User: Which surface does this minibinder cover on its target, an SDR family oxidoreductase from Streptosporangiaceae?

Target: MDGTILVTGGTGILGRQVIADLRRAGREVRNLARSAGGPYQGDLVTGEGVAAAADGVGTVVHLASKPPGKTDVQAARNLLKALAPGTHVVYISIVGVDRHPYSYYQVKHAVEQLVEASGLPYTILRTTQFHDFMASLCRTMTKSPIVPVPLGWAAQPIAISEVSAQLATLAMGAPAGRVADMGGPQVLSFREMVELYMAAEGKRKPIVELLVPGRVSKAFRAGYQLTPERAVGRITFQEFLRGGVPASSYFHKA

Starting binder: EKFELRLDDKFLFEFSKKELRALFKYFEKFIYFFFGGGDPDDPDDDLKPTLEALDRMFRRLLRR

A model of the two together, with the target as the first chain:
């Protein structure tokens, strides 16, 4: 039970970093992945391979999620059922999931509630959006000769390396329940992020702001996804952009 | 509430129809990318009313 940590979503950019950080700290780590190539191939949605991967682990870091999240609740049920009593569950969530009408955030909140109700010891970390995700959005939008941005929306992007280090610390520590939010160093409008992105790429294009209607847009304009009082990340979006964009996108394996 | 297009000190007629079509294309890609790749054929897709409203705005802009 002690010592072995199971990571779900370990082939993603966050998961690869978390596995590396845990192994650097001397921990035995299993990666549950859908793809072939590792000893613990499985599918959280169907449940196949989950029990074998969970056998004898003391801690699970649950990172696997697939927006828009239609299968995330079922995946969490299958994972939690496979865990021995007393297994520490570390779950990554998103700032504002309990206030936001966005359906994917509501799914993340439902998974938090399953973890909390599981009877297992748990730690839940909510973070703001990753630099990598925001840079990928900027890259997409700046392909247009007139660059579109959603008027009044903001993010608080944070470095994956900082989130991964915190997840590794939490996974090796005692169960702590829902811990304080972890936000990036700056609240930035989408316009500001696009301006920084274009400057880093040596681009100059006109920007058009679009007022997006609806409850979800109102929530993003109200800033429910932000945690300015918990701006604990240190690497700014501009600093991230100077280091280059990662080879793979946030949502796809290389 | 409806889609509105906010320009800095520029005017809509300063952009070609090709540029405006690209604006629509890439904002639509942004919406799908940001909301996790919603399926427009899925009856439970949250994105369909928003994309329909965007399309109506776009059609109005191109008629001029």
């Amino acid at each position: 039970m002690d010592g072995t940590i199971l990571v779900t979503g370990g082939t993603g950019i966050l998961g690869r970093q978390v596995i590396a950080d845990l192994r650097r700290a001397g921990r035995e780590v299993r990666n549950l992945a859908r793809s072939a190539g590792g000893p613990y191939q499985g599918d959280l949605v169907t449940g196949e391979g989950v029990a074998a991967a969970a056998d004898g682990v003391g801690t699970v870091v649950h990172l696997a999620s697939k927006p828009p999240g239609k299968t995330d609740v079922q995946a969490a049920r299958n994972l939690l059922k496979a865990l021995a009593p007393g297994t520490h569950v570390v779950y990554i969530s998103i700032v504002g999931v309990d206030r936001h009408p966005y359906s994917y955030y509501q799914v993340k909140h439902a998974v938090e509630q399953l973890v909390e109700a599981s009877g297992l010891p748990y730690t839940i970390l909510r973070t703001t959006q990753f630099h990598d995700f925001m840079a990928s959005l900027c890259r997409t939008m700046t392909k247009s000769p007139i660059v579109p941005v959603p008027l009044g929306w903001a993010a608080q992007p944070i470095a994956i390396s900082e989130v991964s280090a915190q997840l590794a610390t939490l996974a090796m520590g005692a169960p702590a329940g829902r811990v304080a939010d972890m936000g990036g160093p700056q609240v930035l409008s989408f316009r500001e992020m696009v301006e920084l992105y274009m400057a880093a790429e040596g681009k100059r294009k006109p920007i058009v702001e679009l007022l997006v209607p609806g409850r979800v847009s109102k929530a993003f304009r109200a800033g429910y996804q932000l945690t300015p009082e918990r701006a604990v990340g240190r690497i700014t979006f501009q600093e991230f952009l100077r280091g280059g964009v990662p080879a793979s996108s946030y949502f796809h394996k290389a | 509430e409806k889609f509105e297009l906010r320009l800095d000190d520029k005017f809509l007629f300063e952009f070609s129809k090709k540029e405006l079509r690209a604006l629509f294309k890439y904002f639509e890609k942004f919406i799908y990318f940001f909301f996790g790749g919603g399926d427009p054929d899925d009856p439970d897709d949250d994105l369909k009313p928003t994309l329909e409203a965007l399309d109506r705005m776009f059609r109005r802009l191109l008629r001029r």

Reply: A largely hydrophobic patch, including target helix residues F133, L137 and F220, the I146–P150 stretch, W153 and V208–P213. The binder's second helix lies across it. All structures and binding outcomes here are computed, not measured.

User: Binder F34, in helix 2, rests on target F133, L137, W153 and F220, its backbone hydrogen-bonding to Y102. T50, in helix 3, grazes target V212. What's the verdict on F34I with T50A?

Reply: Unfavourable, with much weaker predicted binding. No reliable pose emerges. Both side chains shrink, possibly costing packing, but their effects can't be separated.

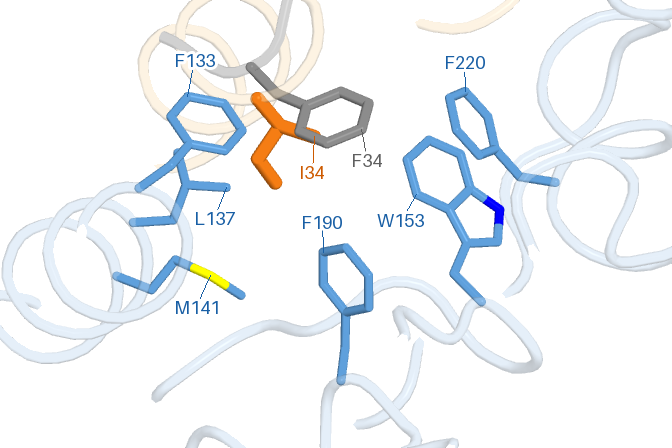
F34I near target F133, L137, W153 and F220, with the old side chain gray, the new orange and target residues blue. In every panel, a dashed line is a polar contact in that particular model; the discussion ignores those that don't recur across predictions.

User: Binder loop residue E4 packs and pairs backbones with target L211, while A22 in helix 2 touches target P145. Does E4H with A22E raise, lower or preserve binding?

Reply: Lowers it, as modelled. E22 still meets P145, but H4 has no lasting contact and binder F34 loses its hydrogen bond. Those losses may explain the drop.

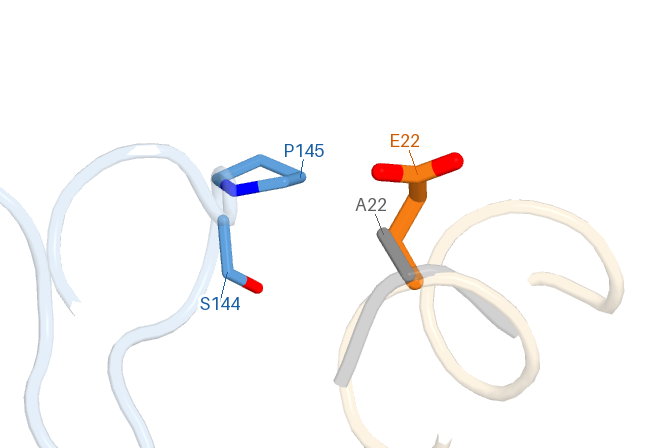
A22E beside target S144 and P145.

User: Binder loop residue L5 touches target V208, and F33 in helix 2 covers target F133, S136, L137 and F251. Do L5Y and F33L damage the interface?

Reply: No, predicted binding benefits, and this becomes the parent. Y5 makes no consistent contact, L33 sits against target T140 and F251, and binder D46 gains a salt bridge to target R215. Leucine may fit more easily, though neither mutation is isolated.

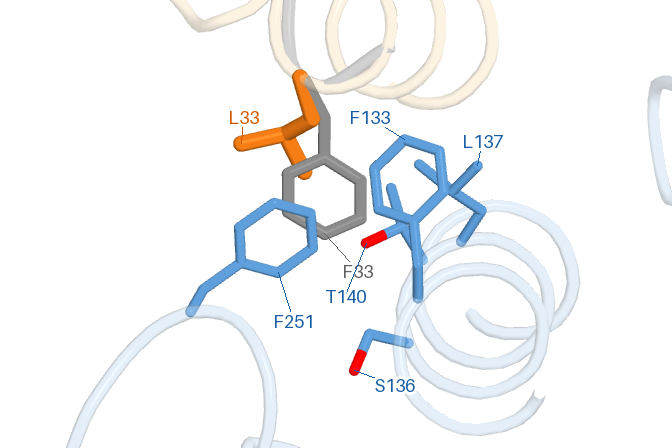
F33L among target F133, L137, T140 and F251.

User: Binder F15, in a loop, touches target I146 and V208. F35, in helix 2, touches target Y102 and V216. How would you classify F15V with F35L?

Reply: Neutral for predicted affinity, so the parent stays. V15 keeps only I146 and L35 only Y102, but the backbones of binder L35 and G36 hydrogen-bond to Y102, perhaps offsetting the lost packing.

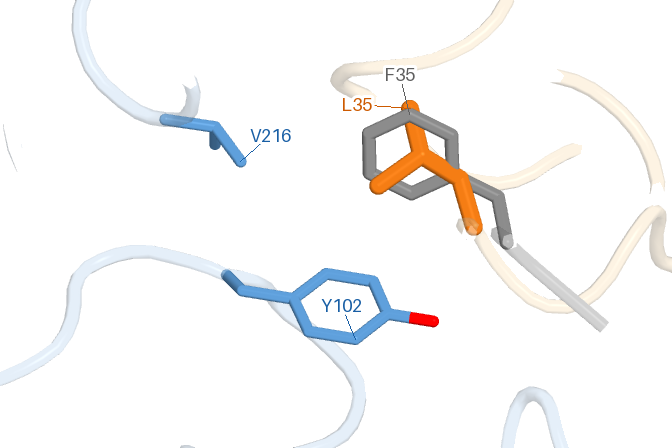
F35L near target Y102 and V216.

User: In helix 2, binder F27 lies on target P148–P150, L210 and V212, and F30 on L137, M141, P150, W153 and F190. In helix 3, D46 bonds to target S103 and R215. Do F27Y, F30I and D46L weaken or strengthen binding?

Reply: They weaken it greatly in the prediction. The pose moves, Y27 loses P148, I30 retains only L137 and M141, and L46 disengages. Lost aromatic packing and lost polar bonds could both contribute.

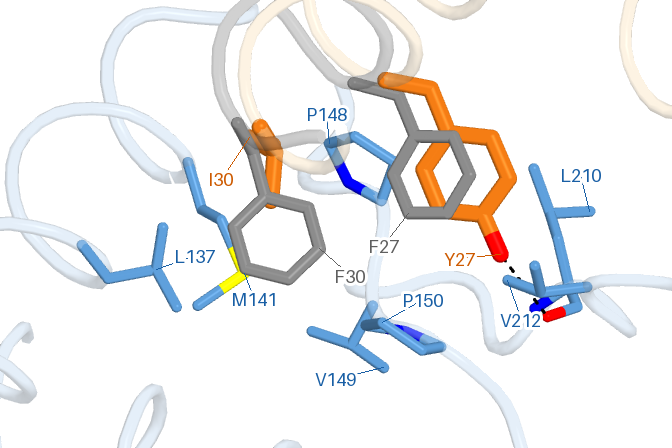
F27Y and F30I near target L137, M141, P150 and L210.

User: Binder K29, in helix 2, touches target T140, and L33 touches T140 and F251. Is K29T with L33V predicted to improve on the parent?

Reply: No, a big step backward, without a dependable pose. Threonine and valine are short and β-branched, so they may reach poorly and destabilize the helix.

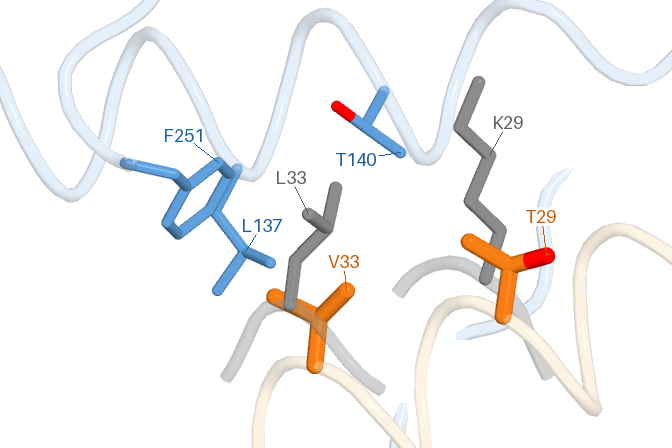
L33V and K29T near target L137, T140 and F251.

User: Binder F15 contacts target I146 and V208, and F34 the pocket around target W153. What's the verdict on F15M with F34I?

Reply: Neutral, with predicted binding about unchanged. M15 holds I146, while I34 keeps target F133, L137 and W153, loses F220 and gains a backbone hydrogen bond to Y102. Isoleucine is tolerated here, so its earlier failure apparently depends on T50A or the different parent.

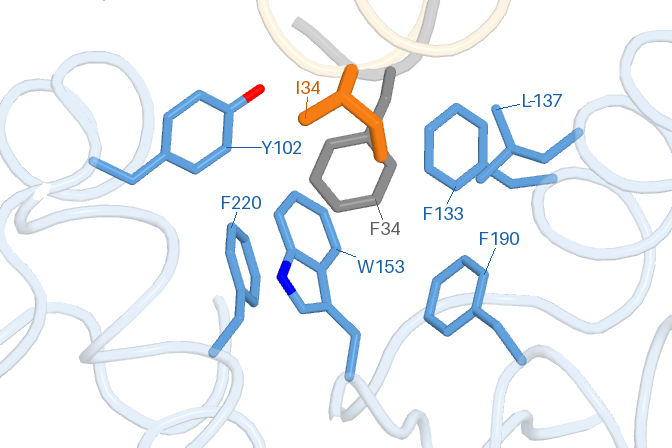
F34I among target Y102, F133, L137 and W153.

User: Binder loop residue F3 has no stable contact, whereas F34 sits against target F133, L137, W153 and F220. What do F3M and F34Y do to binding?

Reply: They lower predicted binding sharply, leaving the pose uncertain. A hydroxyl in that oily pocket is the likelier culprit, though F3M could contribute.

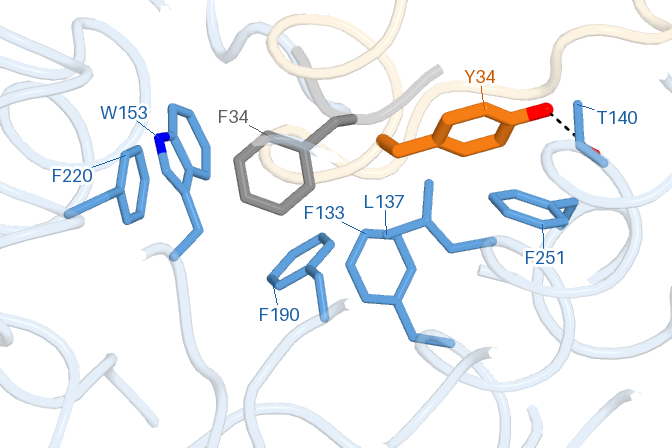
F34Y among target F133, L137, W153 and F220.

User: Binder F15 touches target I146 and V208. L23, in helix 2, touches both plus P148, its backbone bonding to target S144. A53, in helix 3, meets target P213. Do F15Y, L23R and A53I damage the interface?

Reply: Yes, predicted binding suffers badly, and no convincing complex forms. Arginine's charge may suit that hydrophobic stretch poorly, or isoleucine may crowd P213.

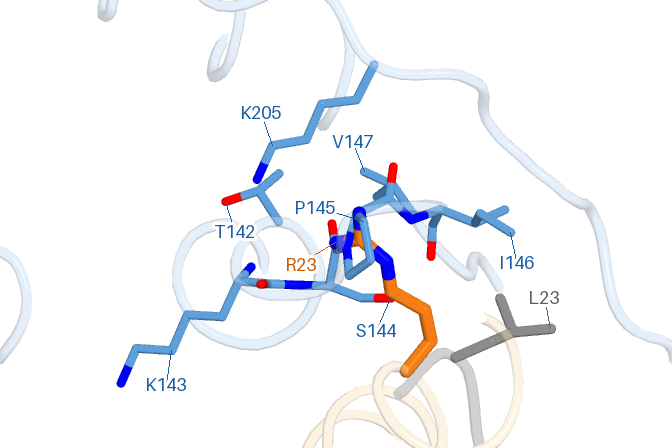
L23R, overlaid on the parent's pose, near target S144, I146 and V147.

User: Binder L23 lies on target I146, P148 and V208, and Y26, a turn along, on target K143 and S144. How would you classify L23Y with Y26F?

Reply: Strongly detrimental, as computed, with no trustworthy pose. Position 23 grows while 26 loses a hydroxyl beside polar residues; either could matter.

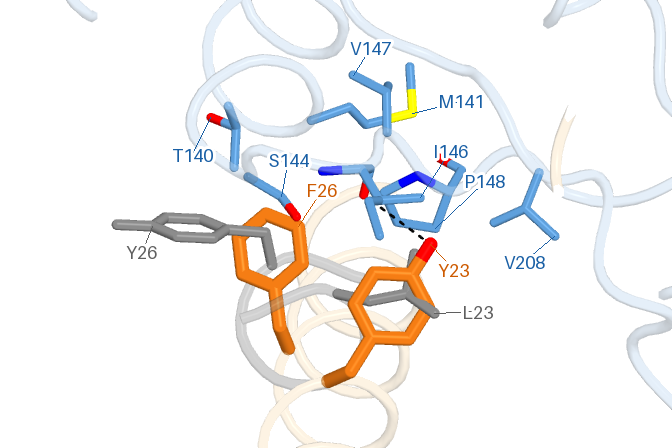
L23Y and Y26F near target S144, I146, P148 and V208.

User: Binder E4 brushes target E209, and I31 in helix 2 leans on target V212. Does E4A with I31A weaken or strengthen binding?

Reply: It weakens predicted binding severely, and the placement becomes unreliable. Such modest contacts hardly explain that; I31 may also support the binder's fold.

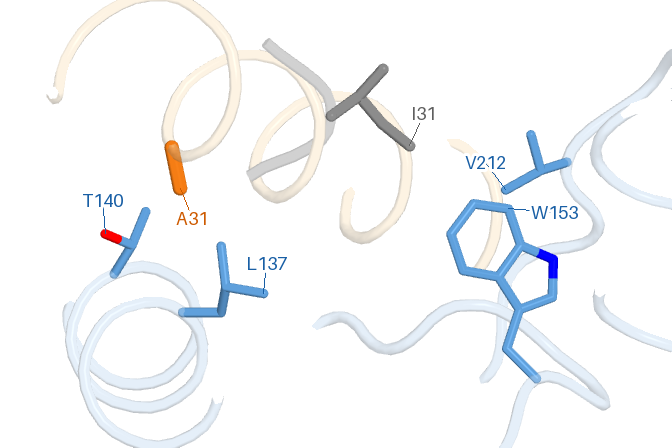
I31A, overlaid on the parent's pose, near target W153 and V212.

User: Binder F27 spans target P148–P150, L210 and V212, and F34 occupies the pocket by target W153. Is F27I with F34L a predicted improvement?

Reply: No, a major setback, with no credible pose. Since 34 can accept isoleucine, losing the ring at 27 is suspect, although leucine might fit 34 differently.

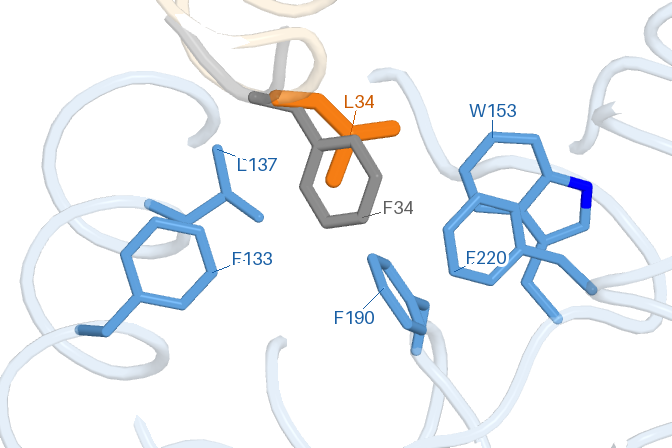
F34L among target F133, L137, W153 and F220.

User: Binder K29 and L33 both touch target T140, and L33 also F251. What's the verdict on K29R with L33Y?

Reply: Very unfavourable for predicted binding. Neither new residue holds a contact, the binder shifts, and its salt bridge to target R215 disappears. Phenylalanine fits at 33 in the starting design, so tyrosine's hydroxyl or the arginine is more suspect than bulk at 33.

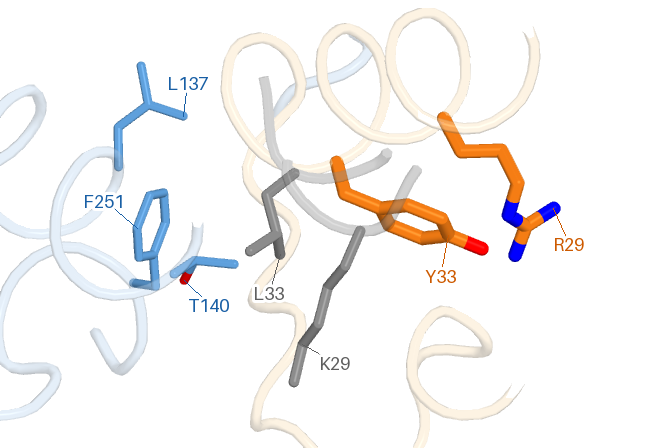
L33Y and K29R near target L137, T140 and F251.

User: Binder F35 touches target Y102 and V216, and the backbone of loop residue P43 hydrogen-bonds to target K70. Does F35L with P43R raise, lower or preserve binding?

Reply: Lowers it, in the model. L35 adds target F220 and a backbone bond to Y102, but R43 only skims K70, and binder D46 loses its bonds to target S103 and R215. With F35L tolerated earlier, replacing a rigid proline with a positive charge near lysine is the likelier cause.

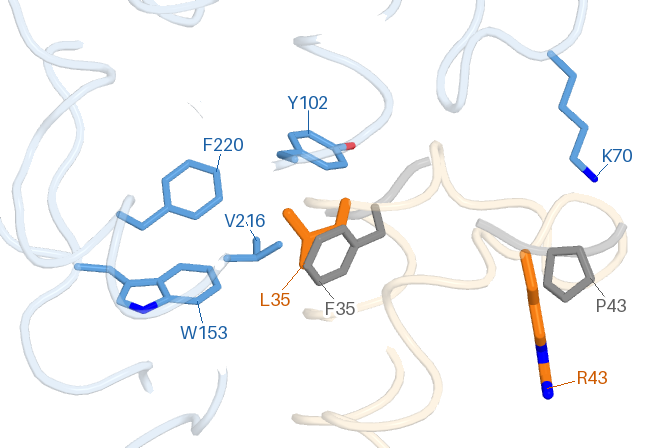
F35L and P43R near target K70, Y102, V216 and F220.

User: Binder F15 meets target I146 and V208, and L33 meets target T140 and F251. Does F15Y with L33I harm the interface?

Reply: No, binding is predicted to hold about level, and the parent stays. Y15 keeps only I146, while I33 adds target L137. Isoleucine's tolerance suggests β-branching alone doesn't explain the L33V design.

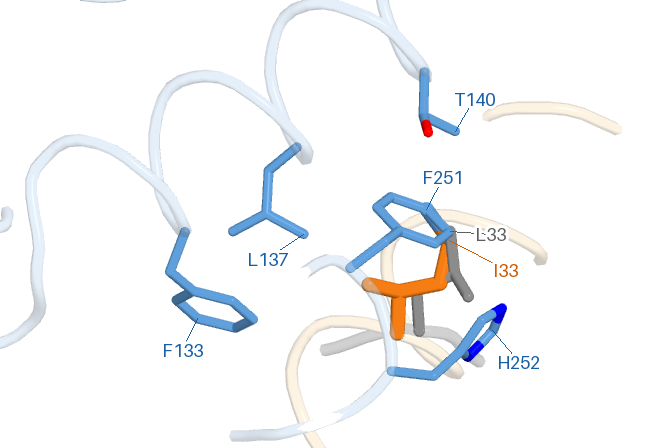
L33I near target L137, T140 and F251.

User: Binder F15 and L23 share target I146 and V208, L23 also contacts P148 and S144, and K29 touches target T140. How would you classify F15M, L23Y and K29E?

Reply: Enhancing, by prediction, making this the parent. M15 and E29 retain the old contacts. Y23 adds target V147 and hydrogen-bonds to V208's backbone, while binder R6 gains a salt bridge to target E209. Tyrosine plausibly supplies both packing and a polar anchor, but credit is shared. Its earlier failure may reflect Y26F or the absence of these partners.

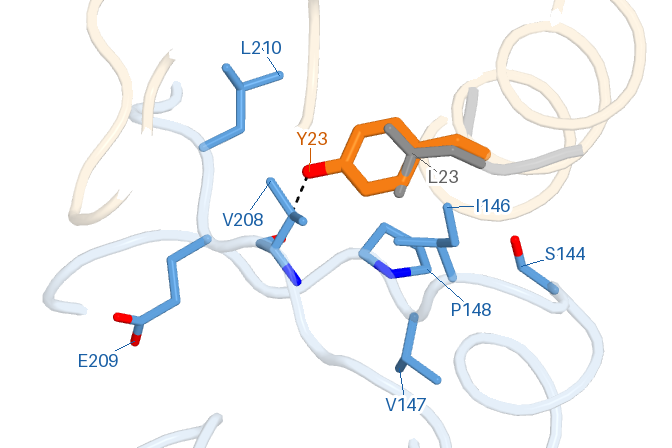
L23Y near target I146, V147, P148 and V208.

User: Binder I31 now only grazes target W153 and V212, and T50 grazes V212. Does I31L with T50M weaken or strengthen binding?

Reply: It strengthens predicted binding, and both mutations are kept. L31 remains barely in contact with W153, but M50 packs against target V212 and V216, and binder F34 and F35 gain target F190 and F220, respectively. Methionine's longer, flexible side chain may fill a gap, though L31 could help too.

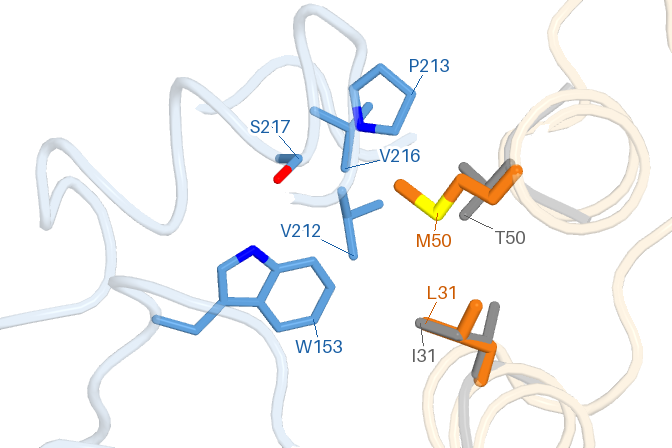
T50M and I31L near target W153, V212 and V216.

User: Which design is best overall, and what does this target want?

Reply: That last design, carrying L5Y, F15M, L23Y, K29E, I31L, F33L and T50M, is predicted to bind far better than the start.

Final binder: EKFEYRLDDKFLFEMSKKELRAYFKYFEEFLYLFFGGGDPDDPDDDLKPMLEALDRMFRRLLRR

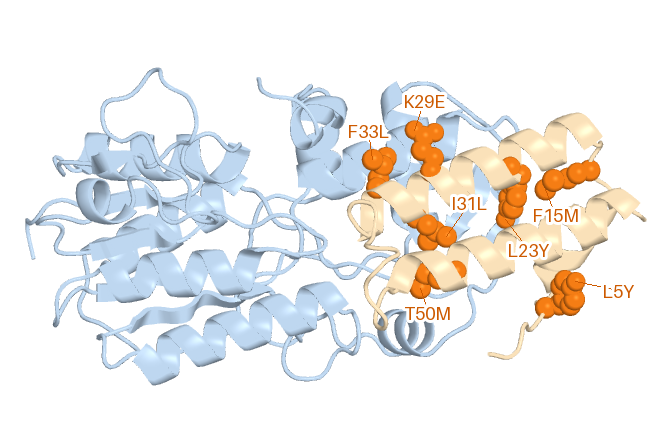
The final complex, with the target pale blue, the binder pale orange and side chains differing from the start as orange spheres.

The predictions favor a hydrophobic face on binder helix 2: phenylalanine at 27 and 30 over target P150 and its neighbours, phenylalanine or sometimes isoleucine at 34 by target W153, and leucine or isoleucine at 33 against target F251. Around that core, they favor binder Y23, alongside M15 and E29, bonding to target V208; D46 bonding to target S103; and M50, alongside L31, covering target V212 and V216. Binder position 15 accepts varied side chains, and 35 can take leucine.

They disfavor designs with arginine at binder 23 or 43, tyrosine at 27, 33 or 34, smaller residues at 27, 30 or 31, or Y26F. Each warning comes from combined mutations, so none is established alone.